Designing a minibinder against a PAAR domain-containing protein

The target is a PAAR domain-containing protein from Burkholderia contaminans, and the sequence used may be just one domain of it. Its site is a surface of short strands and neighbouring loops, faced by helices 1 and 4 of a 93-residue minibinder.

Target: MQDIVCEGDMTDHGGVVMQGFANSDLNGRKIAGLGHLVSCPKCKGVFPIAEGSPSYDIDGVPVALHNMKTSCGASLIAGGSHGSVG

Starting binder: MSLRILLTIFKSLREALKQQGLPEAAKMVEEIIKEFKKDSGYGYVSDDEVRKHLSKIRKAVEKEVEKNLKSPDEREMAYDTFDSYVKVIEALQ

Backbone model:
Amino acid sequence: MQDIVCEGDMTDHGGVVMQGFANSDLNGRKIAGLGHLVSCPKCKGVFPIAEGSPSYDIDGVPVALHNMKTSCGASLIAGGSHGSVG
Amino acid sequence: MSLRILLTIFKSLREALKQQGLPEAAKMVEEIIKEFKKDSGYGYVSDDEVRKHLSKIRKAVEKEVEKNLKSPDEREMAYDTFDSYVKVIEALQ
Repeated sequence: MQDIVCEGDMTDHGGVVMQGFANSDLNGRKIAGLGHLVSCPKCKGVFPIAEGSPSYDIDGVPVALHNMKTSCGASLIAGGSHGSVG
Repeated sequence: MSLRILLTIFKSLREALKQQGLPEAAKMVEEIIKEFKKDSGYGYVSDDEVRKHLSKIRKAVEKEVEKNLKSPDEREMAYDTFDSYVKVIEALQ
């Protein structure tokens, strides 16, 4: 089971998800998806989420899940960037 | 390519370009987003049309980088940012 990534979640590069869907949230945080912006201090820039769920989308845009990658190669960490859930 | 996915990626690119100090390139991306929204309904944009848009944005990025960014590191970061969006788009084509 992979958890949904939201705005504010971190990456294994120490980055932060900076964007999410405007009108879709999980417990008050915007759900993130393919193409949304992520900061990356290791790679010294901002980069899009490069992967998305094959099974779940919002308005046709795939939702980002735990361990999916940004374009700089960082792994997204769902659930407040504190490791595995479940 | 799905218009919905392109809109999401282009909106993200616009914000990334602003953060890299490229407001004129970001403005061009905003105008392209407006063109996408004027197309009525839900649709797909051909790979050729996407490539034409990316080519125009790249030219604007190159021009603004040469004009406004002096540091080699800043220039590299700006190009890396733009190229990372191109990579994501190309993977979806």

Every structure and every effect on binding here comes from computer prediction, and none is measured. Each step alters the working design, meaning the best one so far, and is compared with it.

Q: Step 1 is T81S, in helix 4, where the binder's threonine only grazes target V46. How does the change alter the predicted interaction?

A: The interaction is enhanced, and T81S enters the working design. The serine hydrogen-bonds to the backbone of target V46. Dropping the methyl group probably lets the hydroxyl settle closer to that strand.

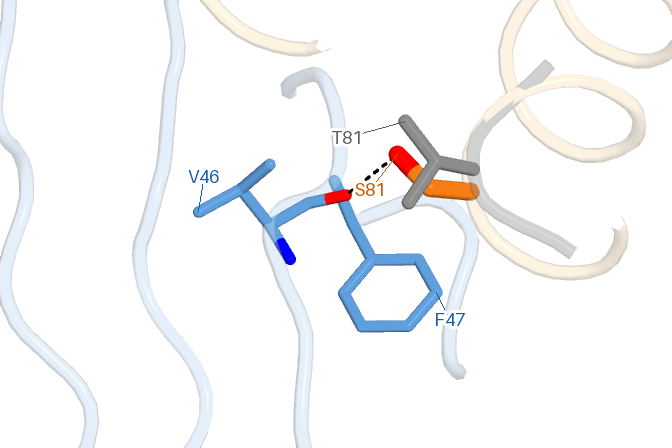
T81S near target V46 and F47, with the old side chain gray, the new one orange and the target's residues blue. Each close-up shows one of several predicted models, with close polar atoms joined by dashes; the text follows the consensus of the predictions, so the two can differ.

Q: Step 2 is S84G, also in helix 4. The serine rests against target F47 and hydrogen-bonds to target S71. Is predicted binding stronger or weaker?

A: Stronger, so S84G is kept. The glycine makes only light contact with target P48 and S71. Losing contacts does not explain a gain, but removing the side chain may let the helix lie closer to the target.

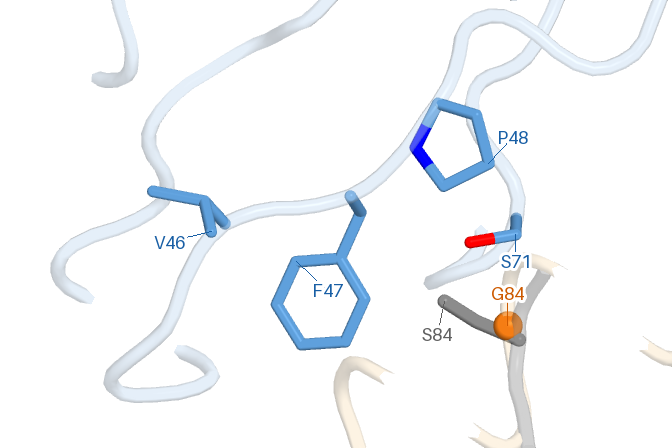
S84G with target V46, F47, P48 and S71.

Q: Step 3 is E15Q, in helix 1, where the glutamate leans on target L37. With a budget only for variants predicted to improve binding, does it qualify?

A: It doesn't; predicted binding is flat, and E15 stays. The glutamine still leans on L37 and adds a hydrogen bond to target Q19. An exposed bond like this may do little more than replace one to water.

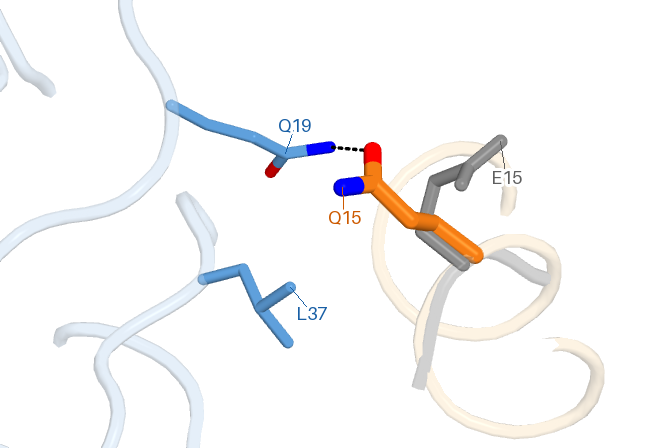
E15Q beside target Q19 and L37.

Q: Step 4 is I5Y, in helix 1. The isoleucine sits against V61 and P62 in a target loop. What happens to the modelled interaction?

A: It is diminished, and I5 stays. The tyrosine keeps both partners and reaches target G60, while binder D80 settles against target F47. The added contacts do not account for the loss; the large ring may simply suit this loop less well.

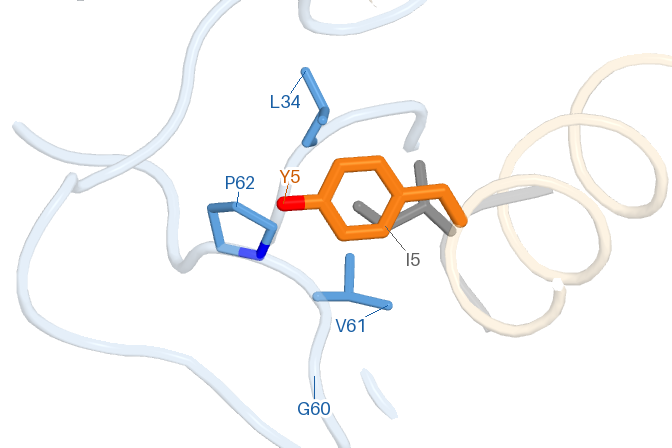
I5Y with target L34, G60, V61 and P62.

Q: Step 5 is E15D, shortening the glutamate that lies against target L37. Is binding expected to be stronger or weaker?

A: Neither; about equal, so the working design stands. The aspartate gives up L37 and hydrogen-bonds to target Q19, and binder D80 meets target F47. Together with E15Q, this suggests that neither the charge nor the exact length is critical here.

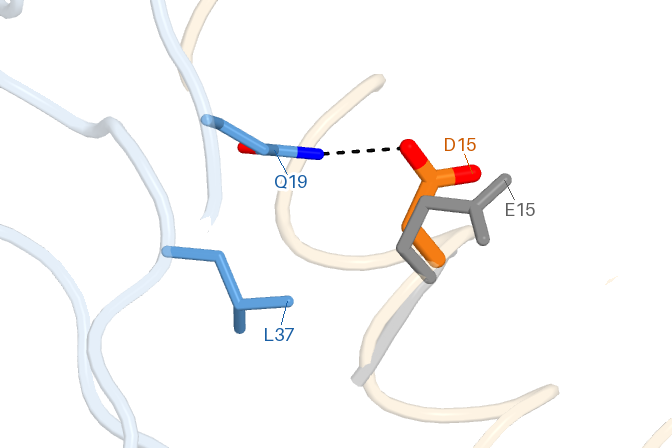
E15D beside target Q19 and L37.

Q: Step 6 is I5L/I9V/S12N/Y85F. Binder I5 touches target V61 and P62, and I9 brushes target G35. Binder S12 hydrogen-bonds to target Q19 and the backbone of G35 and L37, while binder Y85 rests on target P48. Does the set earn a place on a budget reserved for predicted gains?

A: It doesn't; predicted binding falls sharply, and none of it is kept. L5 adds target L34, V9 still brushes G35, F85 adds target L37, and binder D80 meets target F47. N12 keeps the bonds to Q19 and G35 and lies against L37, but no longer bonds to its backbone. That loss could matter, though this step cannot single out any one change.

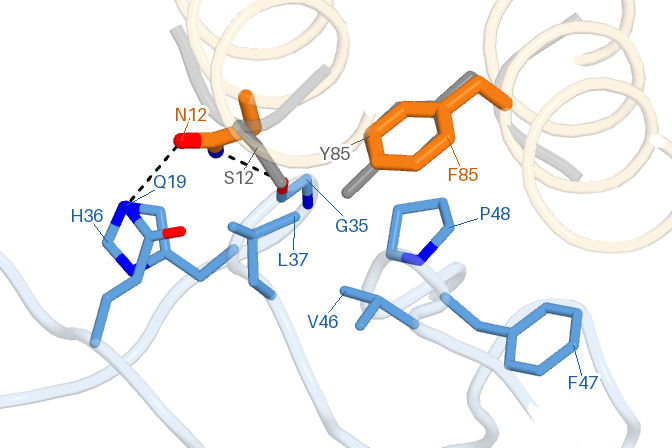
S12N and Y85F with target Q19, G35, H36, L37, V46, F47 and P48.

Q: Step 7 is T8K, in helix 1, where the threonine nestles against target H36 and V61. How does this affect the predicted interaction?

A: It is greatly diminished, and T8 stays. The variant cannot be placed reliably on the target, so its contacts are unknown. A long, charged lysine plausibly does not fit a partly nonpolar spot that accommodates a small threonine.

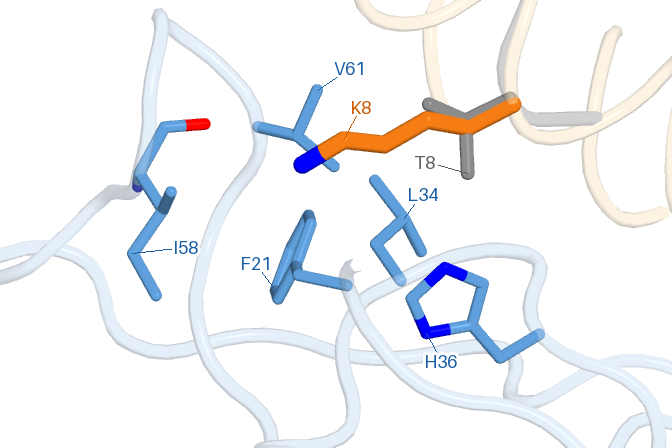
T8K laid onto the earlier design's pose, with target F21, L34, H36, I58 and V61.

Q: Step 8 is I5M, replacing the isoleucine that contacts target V61 and P62. Which word fits the computed binding, stronger or weaker?

A: Weaker, so I5 remains. The methionine holds on to V61 but loses P62. Since tyrosine also does worse, the compact, branched shape of isoleucine seems to count for more than nonpolar bulk alone.

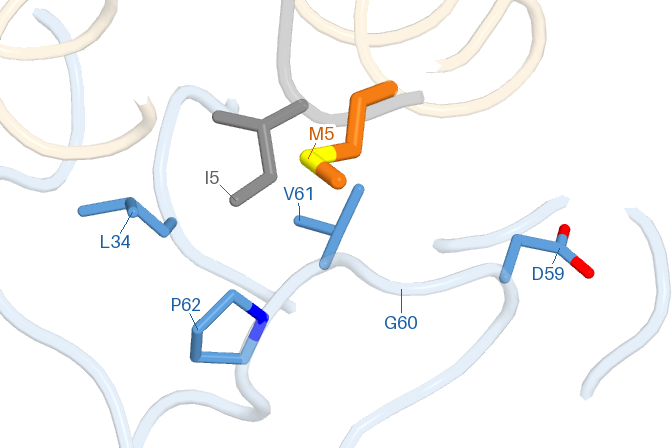
I5M with target L34, D59, G60, V61 and P62.

Q: Step 9 is Q19S. The binder's own Q19, in helix 1, lightly touches target M18, L37 and V46. If only predicted improvements get funded, does this one?

A: It doesn't; predicted binding is level, and the glutamine stays. The serine retains only a faint contact with V46. The position appears to lie at the rim, where a shorter side chain has little to lose.

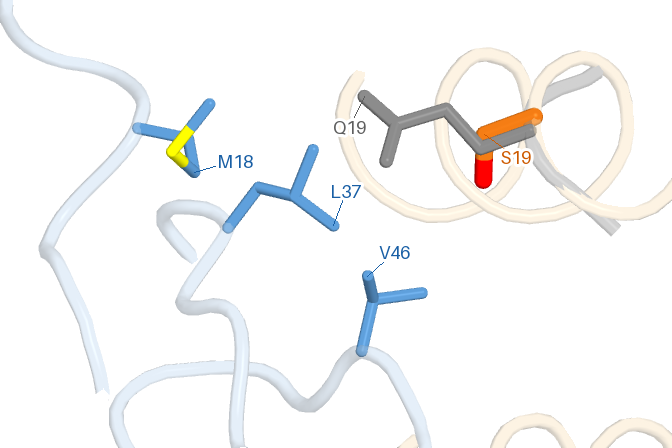
Binder Q19S with target M18, L37 and V46.

Q: Step 10 is S12A, in helix 1. The serine hydrogen-bonds to target Q19 and to the backbone of target G35 and L37. How does the modelled interaction respond?

A: It is greatly diminished, and S12 stays. The alanine merely skims those same residues, with no hydrogen bonds. Only a hydroxyl has been removed, so that group very likely anchors helix 1 to the target's strand.

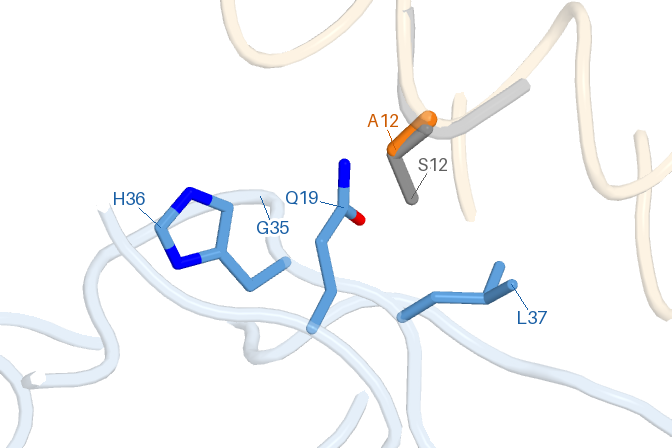
S12A with target Q19, G35, H36 and L37.

Q: Step 11 is L92K, at the end of helix 4, where the leucine lies on target L34. Stronger or weaker predicted binding?

A: Neither; about equal, and L92 stays. The lysine also lies on L34, while binder I5 picks up target L34 and binder D80 picks up target F47. Lysine's hydrocarbon stem can probably stand in for leucine while its charge points into solvent.

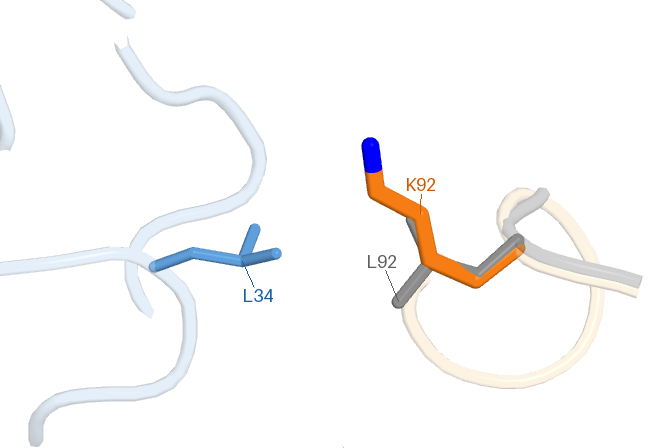
L92K beside target L34.

Q: Step 12 is I9V, this time alone. The isoleucine, in helix 1, makes only glancing contact with target G35. Does it qualify for a budget limited to predicted gains?

A: It doesn't; predicted binding goes down, and I9 stays. The valine grazes target L34 and G35, and binder D80 meets target F47. These contacts leave the drop unexplained, although isoleucine may help support the binder's own helices.

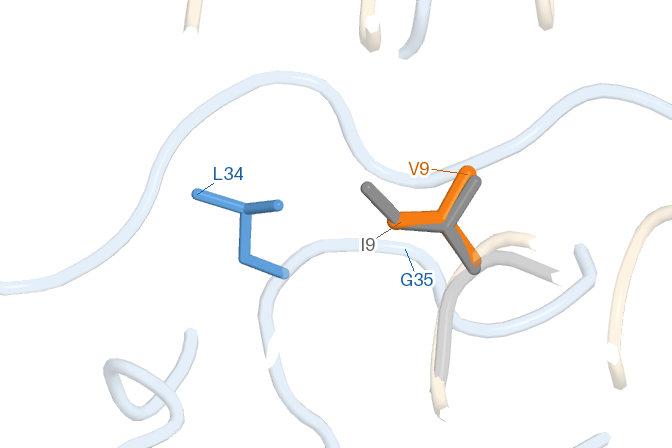
I9V with target L34 and G35.

Q: Step 13 is D80A, in helix 4, where the aspartate just reaches target F47. What does the change do to the computed interaction?

A: It leaves the interaction essentially unaltered, and is not adopted. The alanine sits against F47, a reasonable partner for a methyl group. That contact is apparently worth little by itself, and the aspartate's charge seems dispensable.

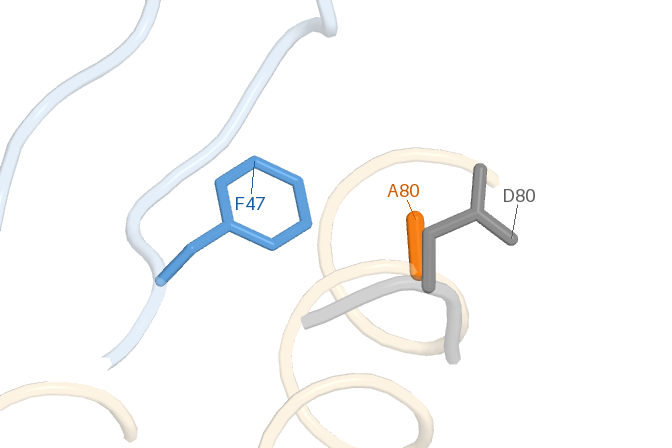
D80A beside target F47.

Q: Step 14 is Y85A, in helix 4, where the tyrosine rests on target P48. Should we expect stronger or weaker binding?

A: Weaker, so Y85 stays. The alanine hardly reaches P48, and other contacts shift. Binder T8 trades target V61 for G35, binder S12 lies against target L37 but loses the bond to its backbone, and binder S81 loses its bond to the backbone of target V46. Aromatic rings stack well on proline, and this one may also help position both helices.

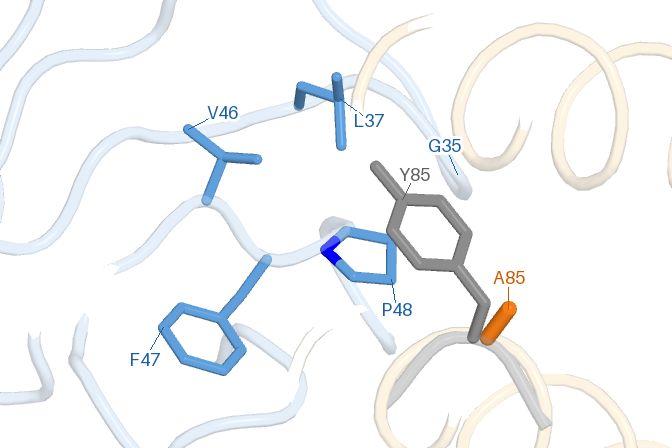
Y85A with target G35, L37, V46, F47 and P48.

Q: Step 15 is Q20L/D73E/D80N/Y85H. Binder Q20, in helix 1, skims target G45 and V46, and binder D73, in helix 4, has no lasting target contact. Binder D80 just reaches target F47, and binder Y85 rests on target P48. With money only for predicted improvements, does the set qualify?

A: It qualifies; predicted binding goes up, and the whole set joins the working design. N80 hydrogen-bonds to the backbone of target C43 and K44 and lies against F47, while H85 keeps a ring on P48. L20 only grazes V46, and E73 still has no steady partner.

Helix 1 also shifts its contacts: T8 gains target G35, S12 and A16 settle on target L37, R4 eases off target D59, and I5 and T8 ease off target V61. Asparagine can donate hydrogen bonds to backbone carbonyls where aspartate cannot, which makes N80 a plausible contributor, but no change is isolated here.

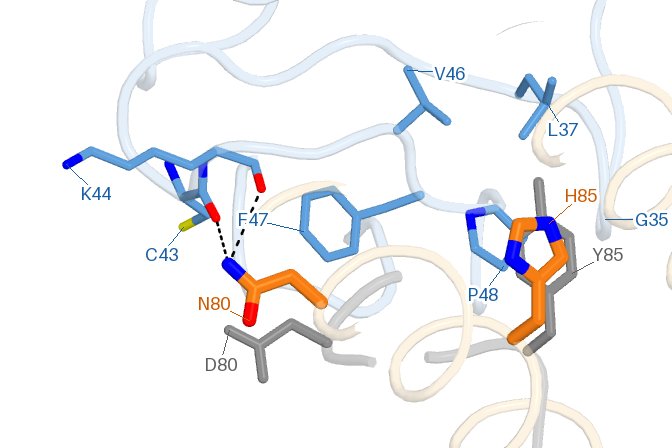
Y85H and D80N with target G35, L37, C43, K44, V46, F47 and P48.

Q: Step 16 is R4N, in helix 1. The arginine now only brushes target D59, G60 and V61. How is the predicted interaction affected?

A: It is about unaltered, and R4 stays. The asparagine hydrogen-bonds to the backbone of D59, and binder I5 regains target V61. As at position 15, a new bond at the edge seems to add little.

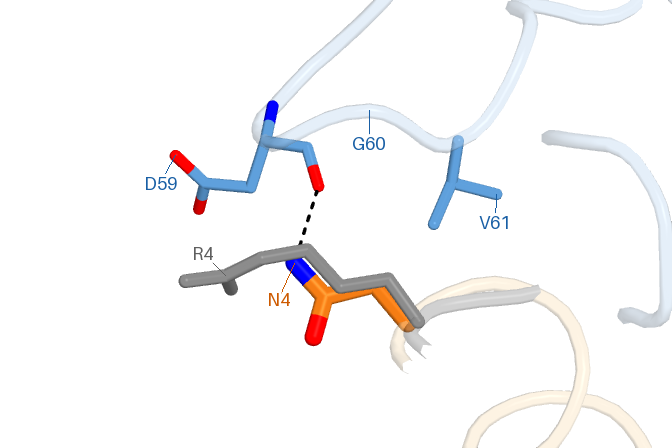
R4N with target D59, G60 and V61.

The best design overall is the one from step 15, carrying Q20L/D73E/D80N/T81S/S84G/Y85H. It is predicted to bind far better than the starting binder, and its interface is modelled with confidence.

Final binder: MSLRILLTIFKSLREALKQLGLPEAAKMVEEIIKEFKKDSGYGYVSDDEVRKHLSKIRKAVEKEVEKNLKSPEEREMAYNSFDGHVKVIEALQ

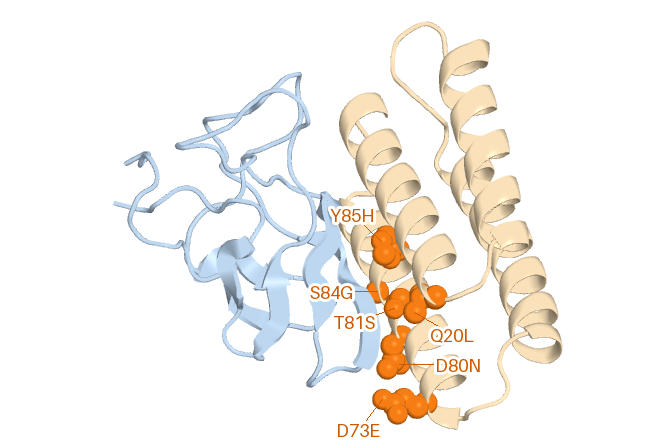
The whole final complex, with the target pale blue, the binder pale orange and the side chains that differ from the start as orange spheres.

So what does this target want? The predictions favor small polar side chains that reach its backbone. On binder helix 1, that means serine at 12, bonding to target Q19 and the backbone of G35. Around it they favor isoleucine at 5 against target P62, a small residue such as threonine at 8, and isoleucine at 9.

On binder helix 4, they favor serine at 81 for the backbone of target V46, glycine at 84, whose own backbone bonds to target S71 in the final model, and a ring at 85 over target P48. Asparagine at 80, bonding to the backbone of target C43 and K44, belongs to the best design, though its own share is unknown. Other modelled contacts are untested: binder E76 forms a salt bridge with target K44, M77 lies against that lysine, K87 bonds to the backbone of target S71, and V88 covers target P48, A50 and S71.

The predictions argue most strongly against lysine at binder position 8 and against losing the hydroxyl at 12, and also against tyrosine or methionine at 5, valine at 9 and alanine at 85. Binder positions 4, 15, 19 and 92 tolerate the changes tried, but offer no predicted gain, even where a new hydrogen bond appears.